Side-chain preferences of an antibody interface with a PemK/MazF toxin

A helical tryptophan near the C terminus was the most distinctive residue of the site examined on the target, a type II toxin-antitoxin system PemK/MazF family toxin from Alcaligenaceae. The binder was an antibody Fv. Every structure and binding outcome described here was predicted by computation rather than measured.

Target sequence: MSGRGSLVTVAFQGDLGKPRPALIIQSDLLAEMQSVIVCPITSDIRDTAFRVTIEPNPANGLQSLSQVMVDKIATLSRSKIGKTIGQLDSERMRAVERTLLWVVGIA

Starting design: VH: EVQLVQSGAEVKKPGSSVKVSCKASGYNFTSSLIHWVRQAPGQGLEWIGEILVEISKAKYNQKFKDRATLTVDKSTSTAYMELSSLRSEDTAVYYCARTVLFDPFARFDVWGQGTLVTVSS VL: DIQMTQSPSSVSASVGDRVTITCKASQSEGDVTAWYQQKPGKSPKLLIYKASSSQSGVPSRFSDSGSGTDFTLTISSLQPEDFATYFCQQMGLVVFTFGGGTKVEIK

The predicted pose of the binder on its target:
Amino acid sequence: MSGRGSLVTVAFQGDLGKPRPALIIQSDLLAEMQSVIVCPITSDIRDTAFRVTIEPNPANGLQSLSQVMVDKIATLSRSKIGKTIGQLDSERMRAVERTLLWVVGIA
Amino acid sequence: EVQLVQSGAEVKKPGSSVKVSCKASGYNFTSSLIHWVRQAPGQGLEWIGEILVEISKAKYNQKFKDRATLTVDKSTSTAYMELSSLRSEDTAVYYCARTVLFDPFARFDVWGQGTLVTVSS
Amino acid sequence: DIQMTQSPSSVSASVGDRVTITCKASQSEGDVTAWYQQKPGKSPKLLIYKASSSQSGVPSRFSDSGSGTDFTLTISSLQPEDFATYFCQQMGLVVFTFGGGTKVEIK
């Protein structure tokens, strides 16, 4: 069962044949809702405050150096969620959480 | 070489303001958080706040929120801390320090040399 | 806000002595605490940033331990260059709090 911290494949609106990895950031308290909150993951590396860089490893299932795009957080129907590819480690999750506080304006 | 170089010592009267500068070099300034920390004589370290350089927005320790203002000038790679309504207990060495952007350990890995601010009648 | 209570405030010790410095956080934010060393007239320097192990560039005589709210820095065999003031820091998500400091004096 995919929960917070899981990396999954996602079909985003307007991306016809190219599912991309995404991080589930939604609270497990909301697990029964029809929607899921995710941050997309990209291998197009950029030097910006609003991305968290992840090294690929067996636990996370990523194939290359990647970044969580925290400023592109989105809510998707669960029907857009494909397979689970791995789990993000607690240190990277802490970095995503710190970034999210800036993105969503929590002081 | 990554460096943070601060402005010189200041002597101020109670009720006035001080603005301390912190010039960064040797790295991409916009890809960092700059923290401000002070140390009163014989005392420990006290976090004042942080500024996310890319968007020029700051967060503050609640104690300083009404008196401190953190700003940056990206064109000169310089961060500023202004503290208003100075009191004698604001006498301290003021440090700037960098965190590499969103380090999970929030490490203050590079520090400025410090700026002594003395508040006396 | 989290308060960090650091003890002792000072210690006088001889070269070769074991020195233990403790910090207690008013509430738990995780298992990670940073320790800084500050020599007279100089800026603080990051010494250890994981509560469970020493990192590269830190002499093996320095170790840290702890979890929850209680954290310890240990110098197993004090050397003359270890004369300094040591500060702990809770690595929080929103605010950053330092301990009051411990001055280590060599007899």

Residues were numbered sequentially along each chain, not by an antibody convention. Initially, heavy-chain CDR-H1 and CDR-H2 met that tryptophan, W102, and the target loop from D47 to F50. CDR-H3 and light-chain CDR-L3 faced the charged helical surface bearing target E91, R92, R94 and R98.

1. The first mutant combined heavy-chain D103S with light-chain L93I. The aspartate had grazed target R98, and the leucine had rested against it. Predicted affinity was essentially unchanged, and the starting design was kept. The serine brushed target A95 and the isoleucine reached R94 and L101, without evident benefit.

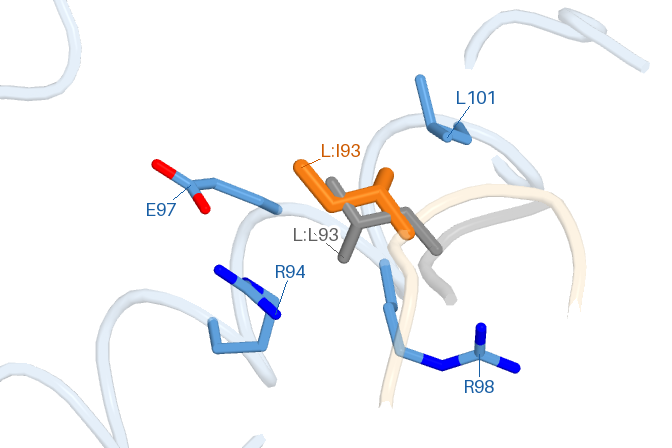
Light-chain L93I near target R94, R98 and L101, with the old side chain gray, the new one orange and the target blue. These views use one predicted model apiece and draw its polar contacts as dashes; the description keeps to bonds found in a majority of the models.

2. Heavy-chain N28T and L52K replaced a hydrogen-bond partner of target D47 and a leucine lying against target A49, F50 and W102. Predicted affinity decreased sharply. No reliable complex emerged, perhaps because lysine brought a charge into a nonpolar patch.

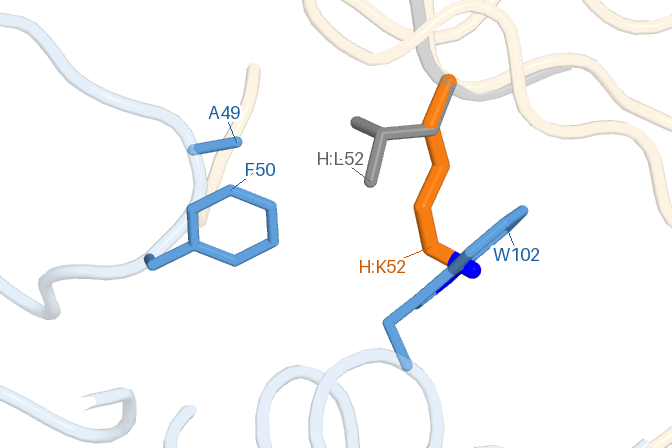
Heavy-chain L52K, overlaid on the earlier pose, with target A49, F50 and W102.

3. Heavy-chain F102N and light-chain V32Y altered two residues that lacked steady target contacts. Predicted affinity increased, making this the best design so far. The asparagine lay against target V52 and formed a backbone hydrogen bond with R92, while the tyrosine found no stable partner. A smaller, polar residue may have seated CDR-H3 better, although neither swap was tested alone.

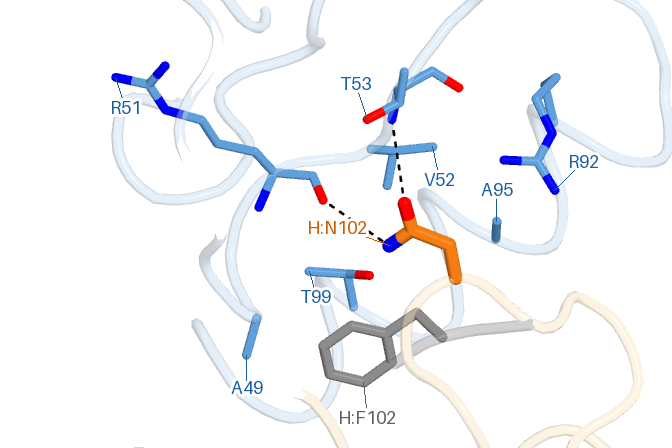
Heavy-chain F102N beside target V52 and R92.

4. Heavy-chain L52G removed the side chain touching target A49, F50 and W102, while N102Y enlarged the one beside target V52. A large decrease in predicted affinity followed. The binding pose was uncertain; lost nonpolar contact and crowding were both plausible causes.

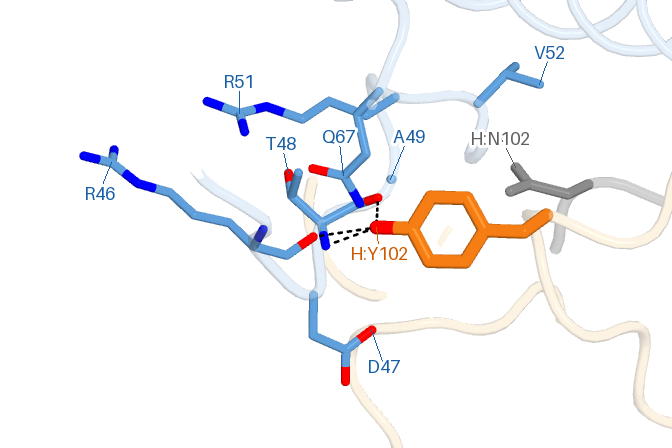
Heavy-chain N102Y near target R51 and V52.

5. Heavy-chain L52V shortened the same leucine, heavy-chain F105P removed an aromatic ring from target E91 and R94, and light-chain E29D altered a marginal neighbour of R94. Predicted affinity decreased greatly. Valine reached only target W102 and proline scarcely met E91, losses that probably outweighed the aspartate's new backbone hydrogen bond to R94.

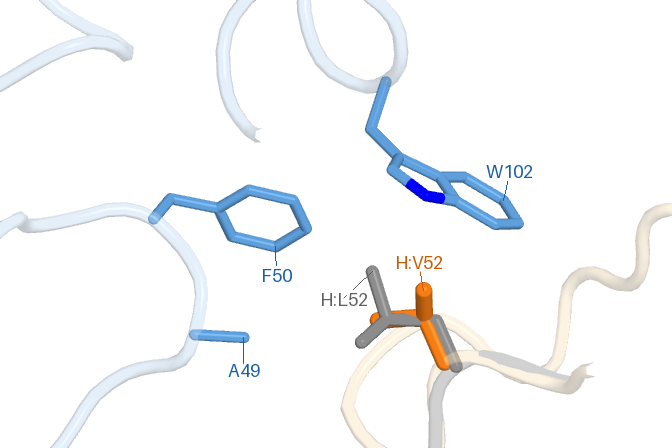
Heavy-chain L52V with target A49, F50 and W102.

6. Light-chain M91D and L93N made two CDR-L3 residues polar. The methionine's backbone had bonded to target R94, and the leucine had touched R94 and R98. Predicted affinity stayed about level, so neither swap was kept. The aspartate formed a salt bridge with target R94 and the asparagine met R98 and L101, gains possibly offset by lost heavy-chain contacts with target A49.

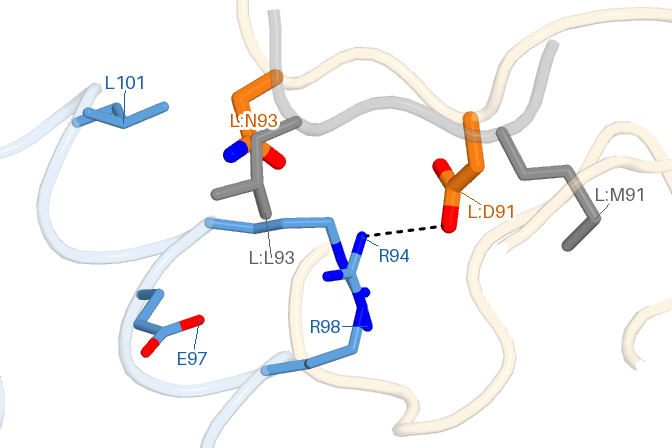
Light-chain M91D and L93N near target R94, R98 and L101.

7. The heavy-chain swaps N28R, E50W and N102M enlarged residues contacting target D47, W102 and V52, respectively. This mutant showed a steep decrease in predicted affinity. It could not be placed reliably on the target, so crowding remained only a conjecture.

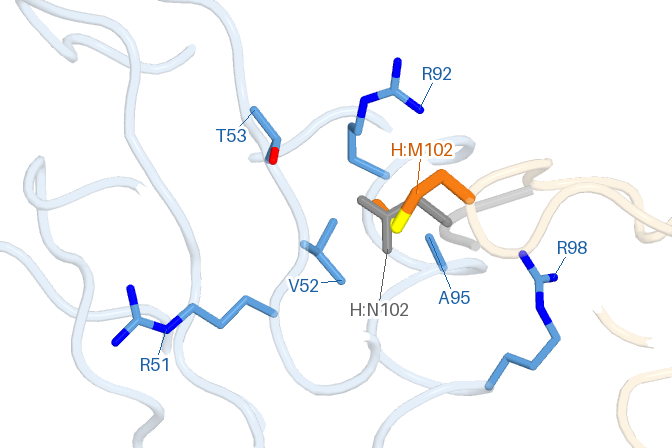
Heavy-chain N102M near target R51, V52, T53 and R92.

8. Heavy-chain L33F changed a contact with target W102, and heavy-chain F105Y added a hydroxyl to the ring against target E91 and R94. Predicted affinity increased, and both swaps were carried forward. The tyrosine hydrogen-bonded to E91, while the phenylalanine stayed against W102, now joined by heavy-chain I55. Either a donor for the carboxylate or fuller cover of the tryptophan could have been responsible.

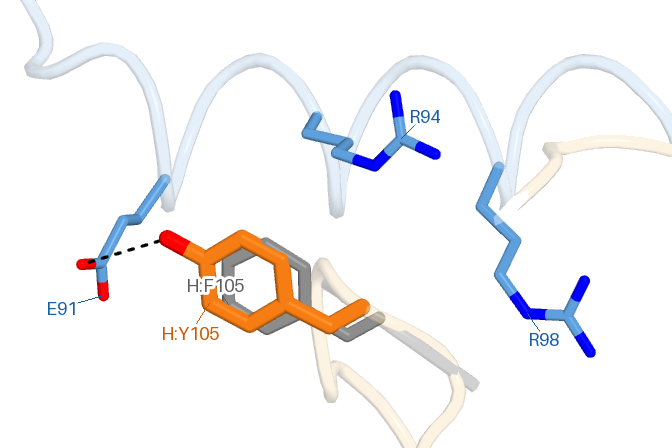
Heavy-chain F105Y with target E91, R94 and R98.

9. Light-chain K50H, L93Y and V94L came together. The lysine had formed a salt bridge with target E91, the leucine had touched R94, R98 and L101, and the valine had met A107. An increase in predicted affinity made this the best design so far. The tyrosine kept the leucine's partners and hydrogen-bonded to target R94 and E97, while the new leucine covered both I106 and A107. These gains apparently outweighed the salt bridge, which histidine did not preserve.

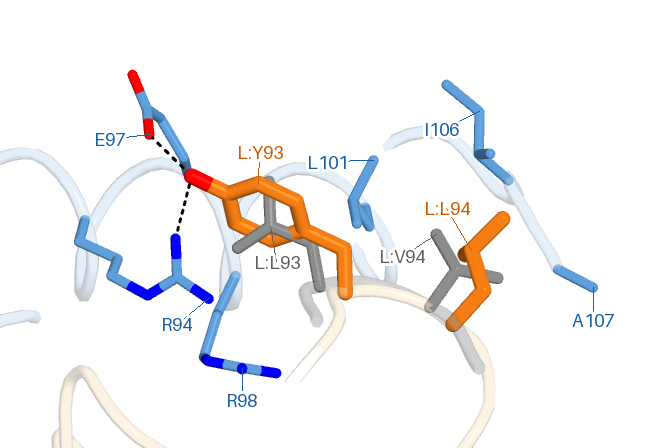
Light-chain L93Y and V94L near target R94, E97, I106 and A107.

10. Heavy-chain L52W and L101F put aromatic rings in place of two leucines touching target A49, the first also touching F50 and W102. Predicted affinity decreased markedly. No dependable pose was found, and the space beside the target loop may have been too tight for the pair.

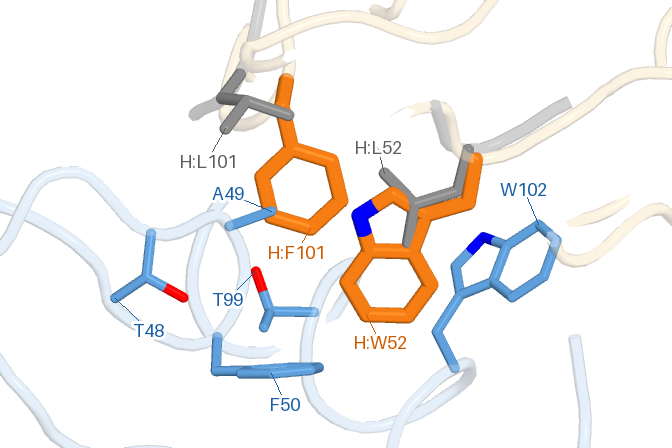
Heavy-chain L52W and L101F near target A49, F50 and W102.

11. This mutant carried heavy-chain N28K, K59Y and P104D. The asparagine had bonded to target D47, the lysine had met W102, A107 and the I106 backbone, and the proline had contacted E91, R94 and R98. The decrease in predicted affinity was large. Salt bridges formed with target D47 and R92, but the hydrogen bond to I106 vanished, as did the proline's backbone bonds to R94 and R98. Charge pairing seemingly could not replace that fit.

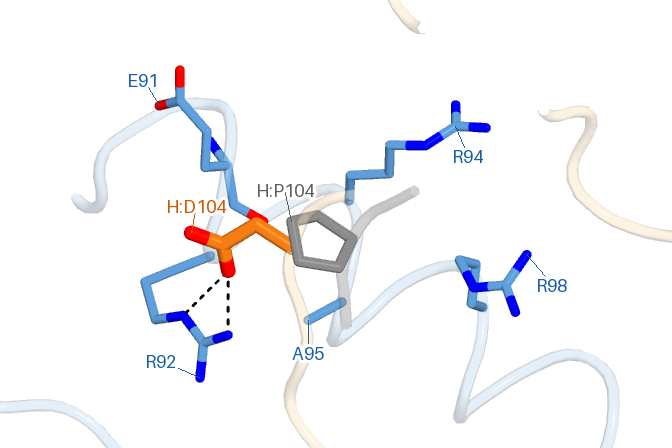
Heavy-chain P104D with target E91, R92, R94 and R98.

12. Heavy-chain E50M and L52V changed two neighbours of target W102. Heavy-chain N102L replaced an amide that by now hydrogen-bonded to the backbone of target R51 and T53. Predicted affinity decreased steeply. The complex was too uncertain to interpret, though leucine's inability to form side-chain hydrogen bonds may have contributed.

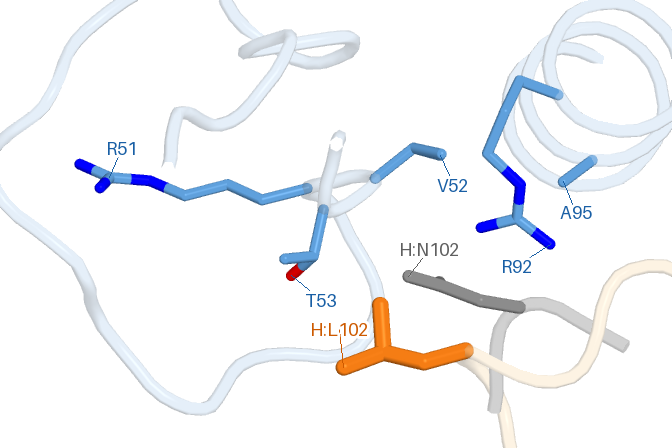
Heavy-chain N102L, overlaid on the earlier pose, with target R51, V52 and T53.

13. Light-chain G92L and Y93R replaced a glycine whose backbone bonded to target R98 and the tyrosine spanning R94, E97, R98 and L101. Together they greatly decreased predicted affinity. The leucine made no lasting contact, and the arginine only brushed target A107. Repulsion from the target's arginines, or distortion of CDR-L3 without its glycine, could have explained this.

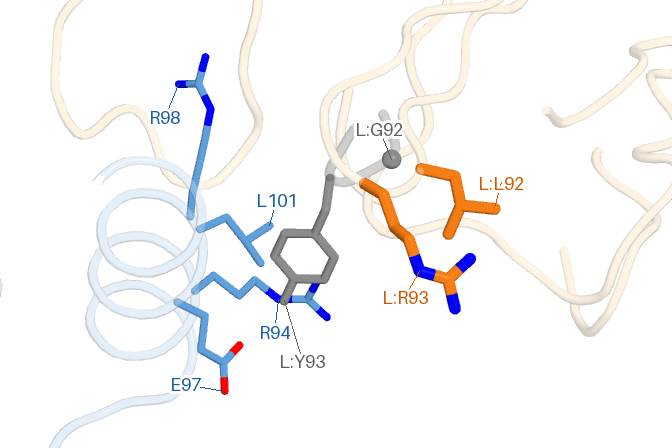
Light-chain G92L and Y93R near target R94, E97 and R98.

14. Heavy-chain L52Y and L101T added hydroxyl groups where both leucines had touched target A49. Predicted affinity decreased. The tyrosine retained target F50 and W102 and bonded to the F50 backbone, but the threonine lost contact. Heavy-chain E54 also lost its hydrogen bonds and approached the like-charged target D47, suggesting a poorer fit along this loop.

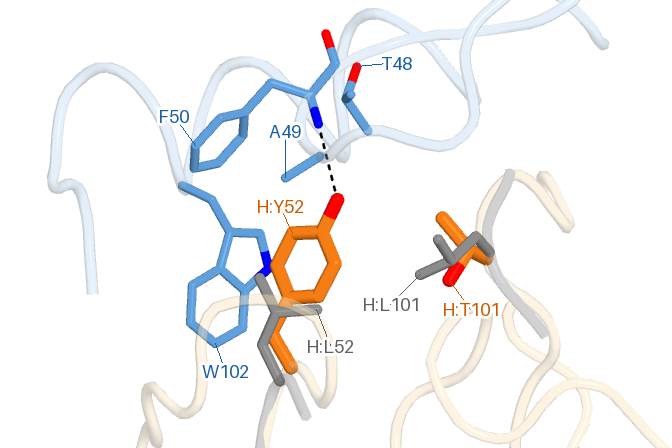
Heavy-chain L52Y and L101T with target A49, F50 and W102.

15. Heavy-chain F33L restored leucine against target W102, heavy-chain D103E lengthened a residue grazing target R98, and light-chain M91Q changed one whose backbone bonded to R94 and R98. The result was a decrease in predicted affinity. Leucine still touched W102, and the glutamate gained a backbone bond to R98 while the glutamine lacked one. Hydrogen bonds lost at target D47 and I106 may have mattered, but no single cause stood out.

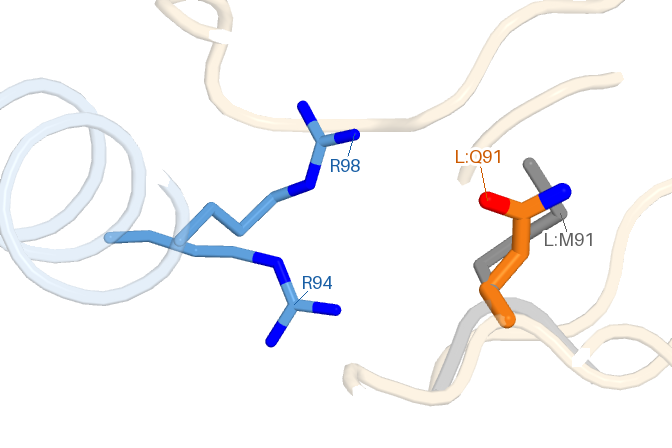
Light-chain M91Q beside target R94 and R98.

16. Heavy-chain L52F enlarged the residue against target A49, F50 and W102, while heavy-chain N102A removed the amide bonded to target R51 and T53. Predicted affinity decreased sharply. Phenylalanine kept the leucine's partners, whereas alanine retained only the backbone bond to target R92. This pointed to the missing amide, although the larger ring may also have shifted CDR-H2.

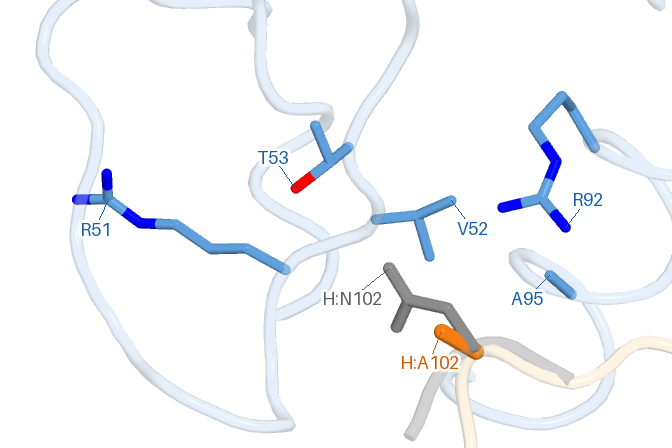
Heavy-chain N102A with target R51, T53 and R92.

17. Heavy-chain S31P replaced a hydrogen-bond partner of target D47, and light-chain Y93G removed the ring lying along the target helix. There was a large decrease in predicted affinity. Proline rested against target D47, T48 and A49, but glycine held no contact, and heavy-chain N102 lost its bonds to target R51 and T53. Both sides of the interface had probably suffered.

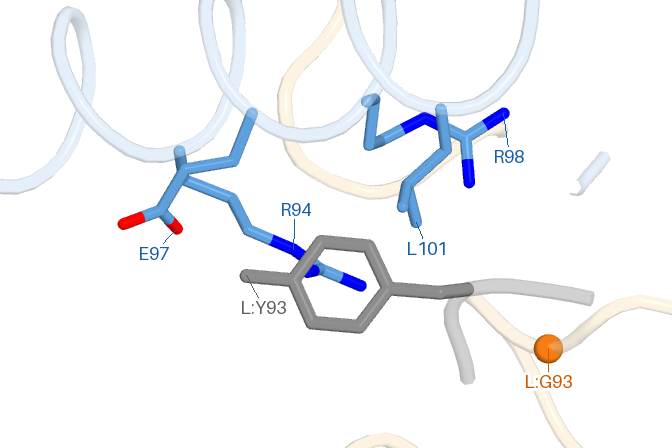
Light-chain Y93G near target R94, E97, R98 and L101.

18. Heavy-chain Y105N accompanied light-chain G30D and L94D. The tyrosine had engaged target E91 and R94, the glycine had grazed R94, and the leucine had covered I106 and A107. Predicted affinity decreased greatly. No trustworthy pose resulted, possibly because the ring was lost and a carboxylate was set beside nonpolar residues.

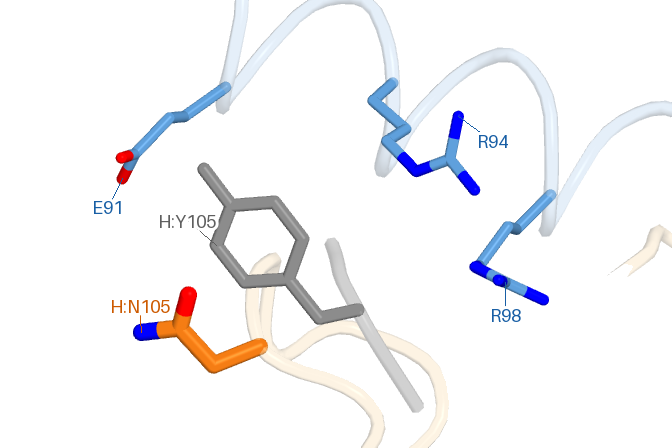
Heavy-chain Y105N, overlaid on the earlier pose, with target E91, R94 and R98.

The best design overall was mutant 9, whose predicted affinity was far above that of the start. It carried heavy-chain L33F, F102N and F105Y, with light-chain V32Y, K50H, L93Y and V94L.

Final design: VH: EVQLVQSGAEVKKPGSSVKVSCKASGYNFTSSFIHWVRQAPGQGLEWIGEILVEISKAKYNQKFKDRATLTVDKSTSTAYMELSSLRSEDTAVYYCARTVLNDPYARFDVWGQGTLVTVSS VL: DIQMTQSPSSVSASVGDRVTITCKASQSEGDYTAWYQQKPGKSPKLLIYHASSSQSGVPSRFSDSGSGTDFTLTISSLQPEDFATYFCQQMGYLVFTFGGGTKVEIK

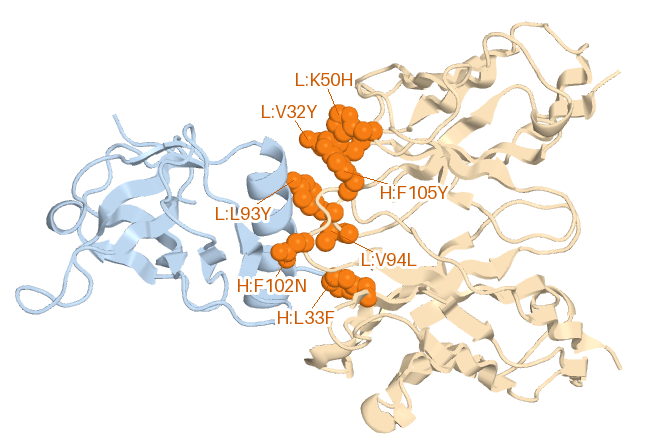
The final complex, with the target pale blue, the binder pale orange and side chains that differ from the start as orange spheres.

Because swaps always came in groups, the preferences at individual positions were inferences. Around target F50 and W102, the predictions favored nonpolar cover from heavy-chain F33, L52 and I55. Every mutant that replaced L52, whether with a smaller, aromatic or charged residue, had lower predicted affinity. Beside the backbone of target R51 and T53, they favored the compact amide of heavy-chain N102 over aromatic or aliphatic alternatives.

Along the charged helix, the predictions favored tyrosines at heavy-chain 105 and light-chain 93, whose rings lay against long target side chains while hydrogen bonds reached E91 and E97. Heavy-chain P104 and light-chain M91 and G92 supplied backbone bonds to the helix's arginines, and light-chain L94 and heavy-chain K59 held the target's C-terminal residues. The changes to avoid, on this computed evidence, were removing those rings, placing charges against the nonpolar patches, adding arginine beside target R94 and R98, and trading backbone hydrogen bonds for new salt bridges.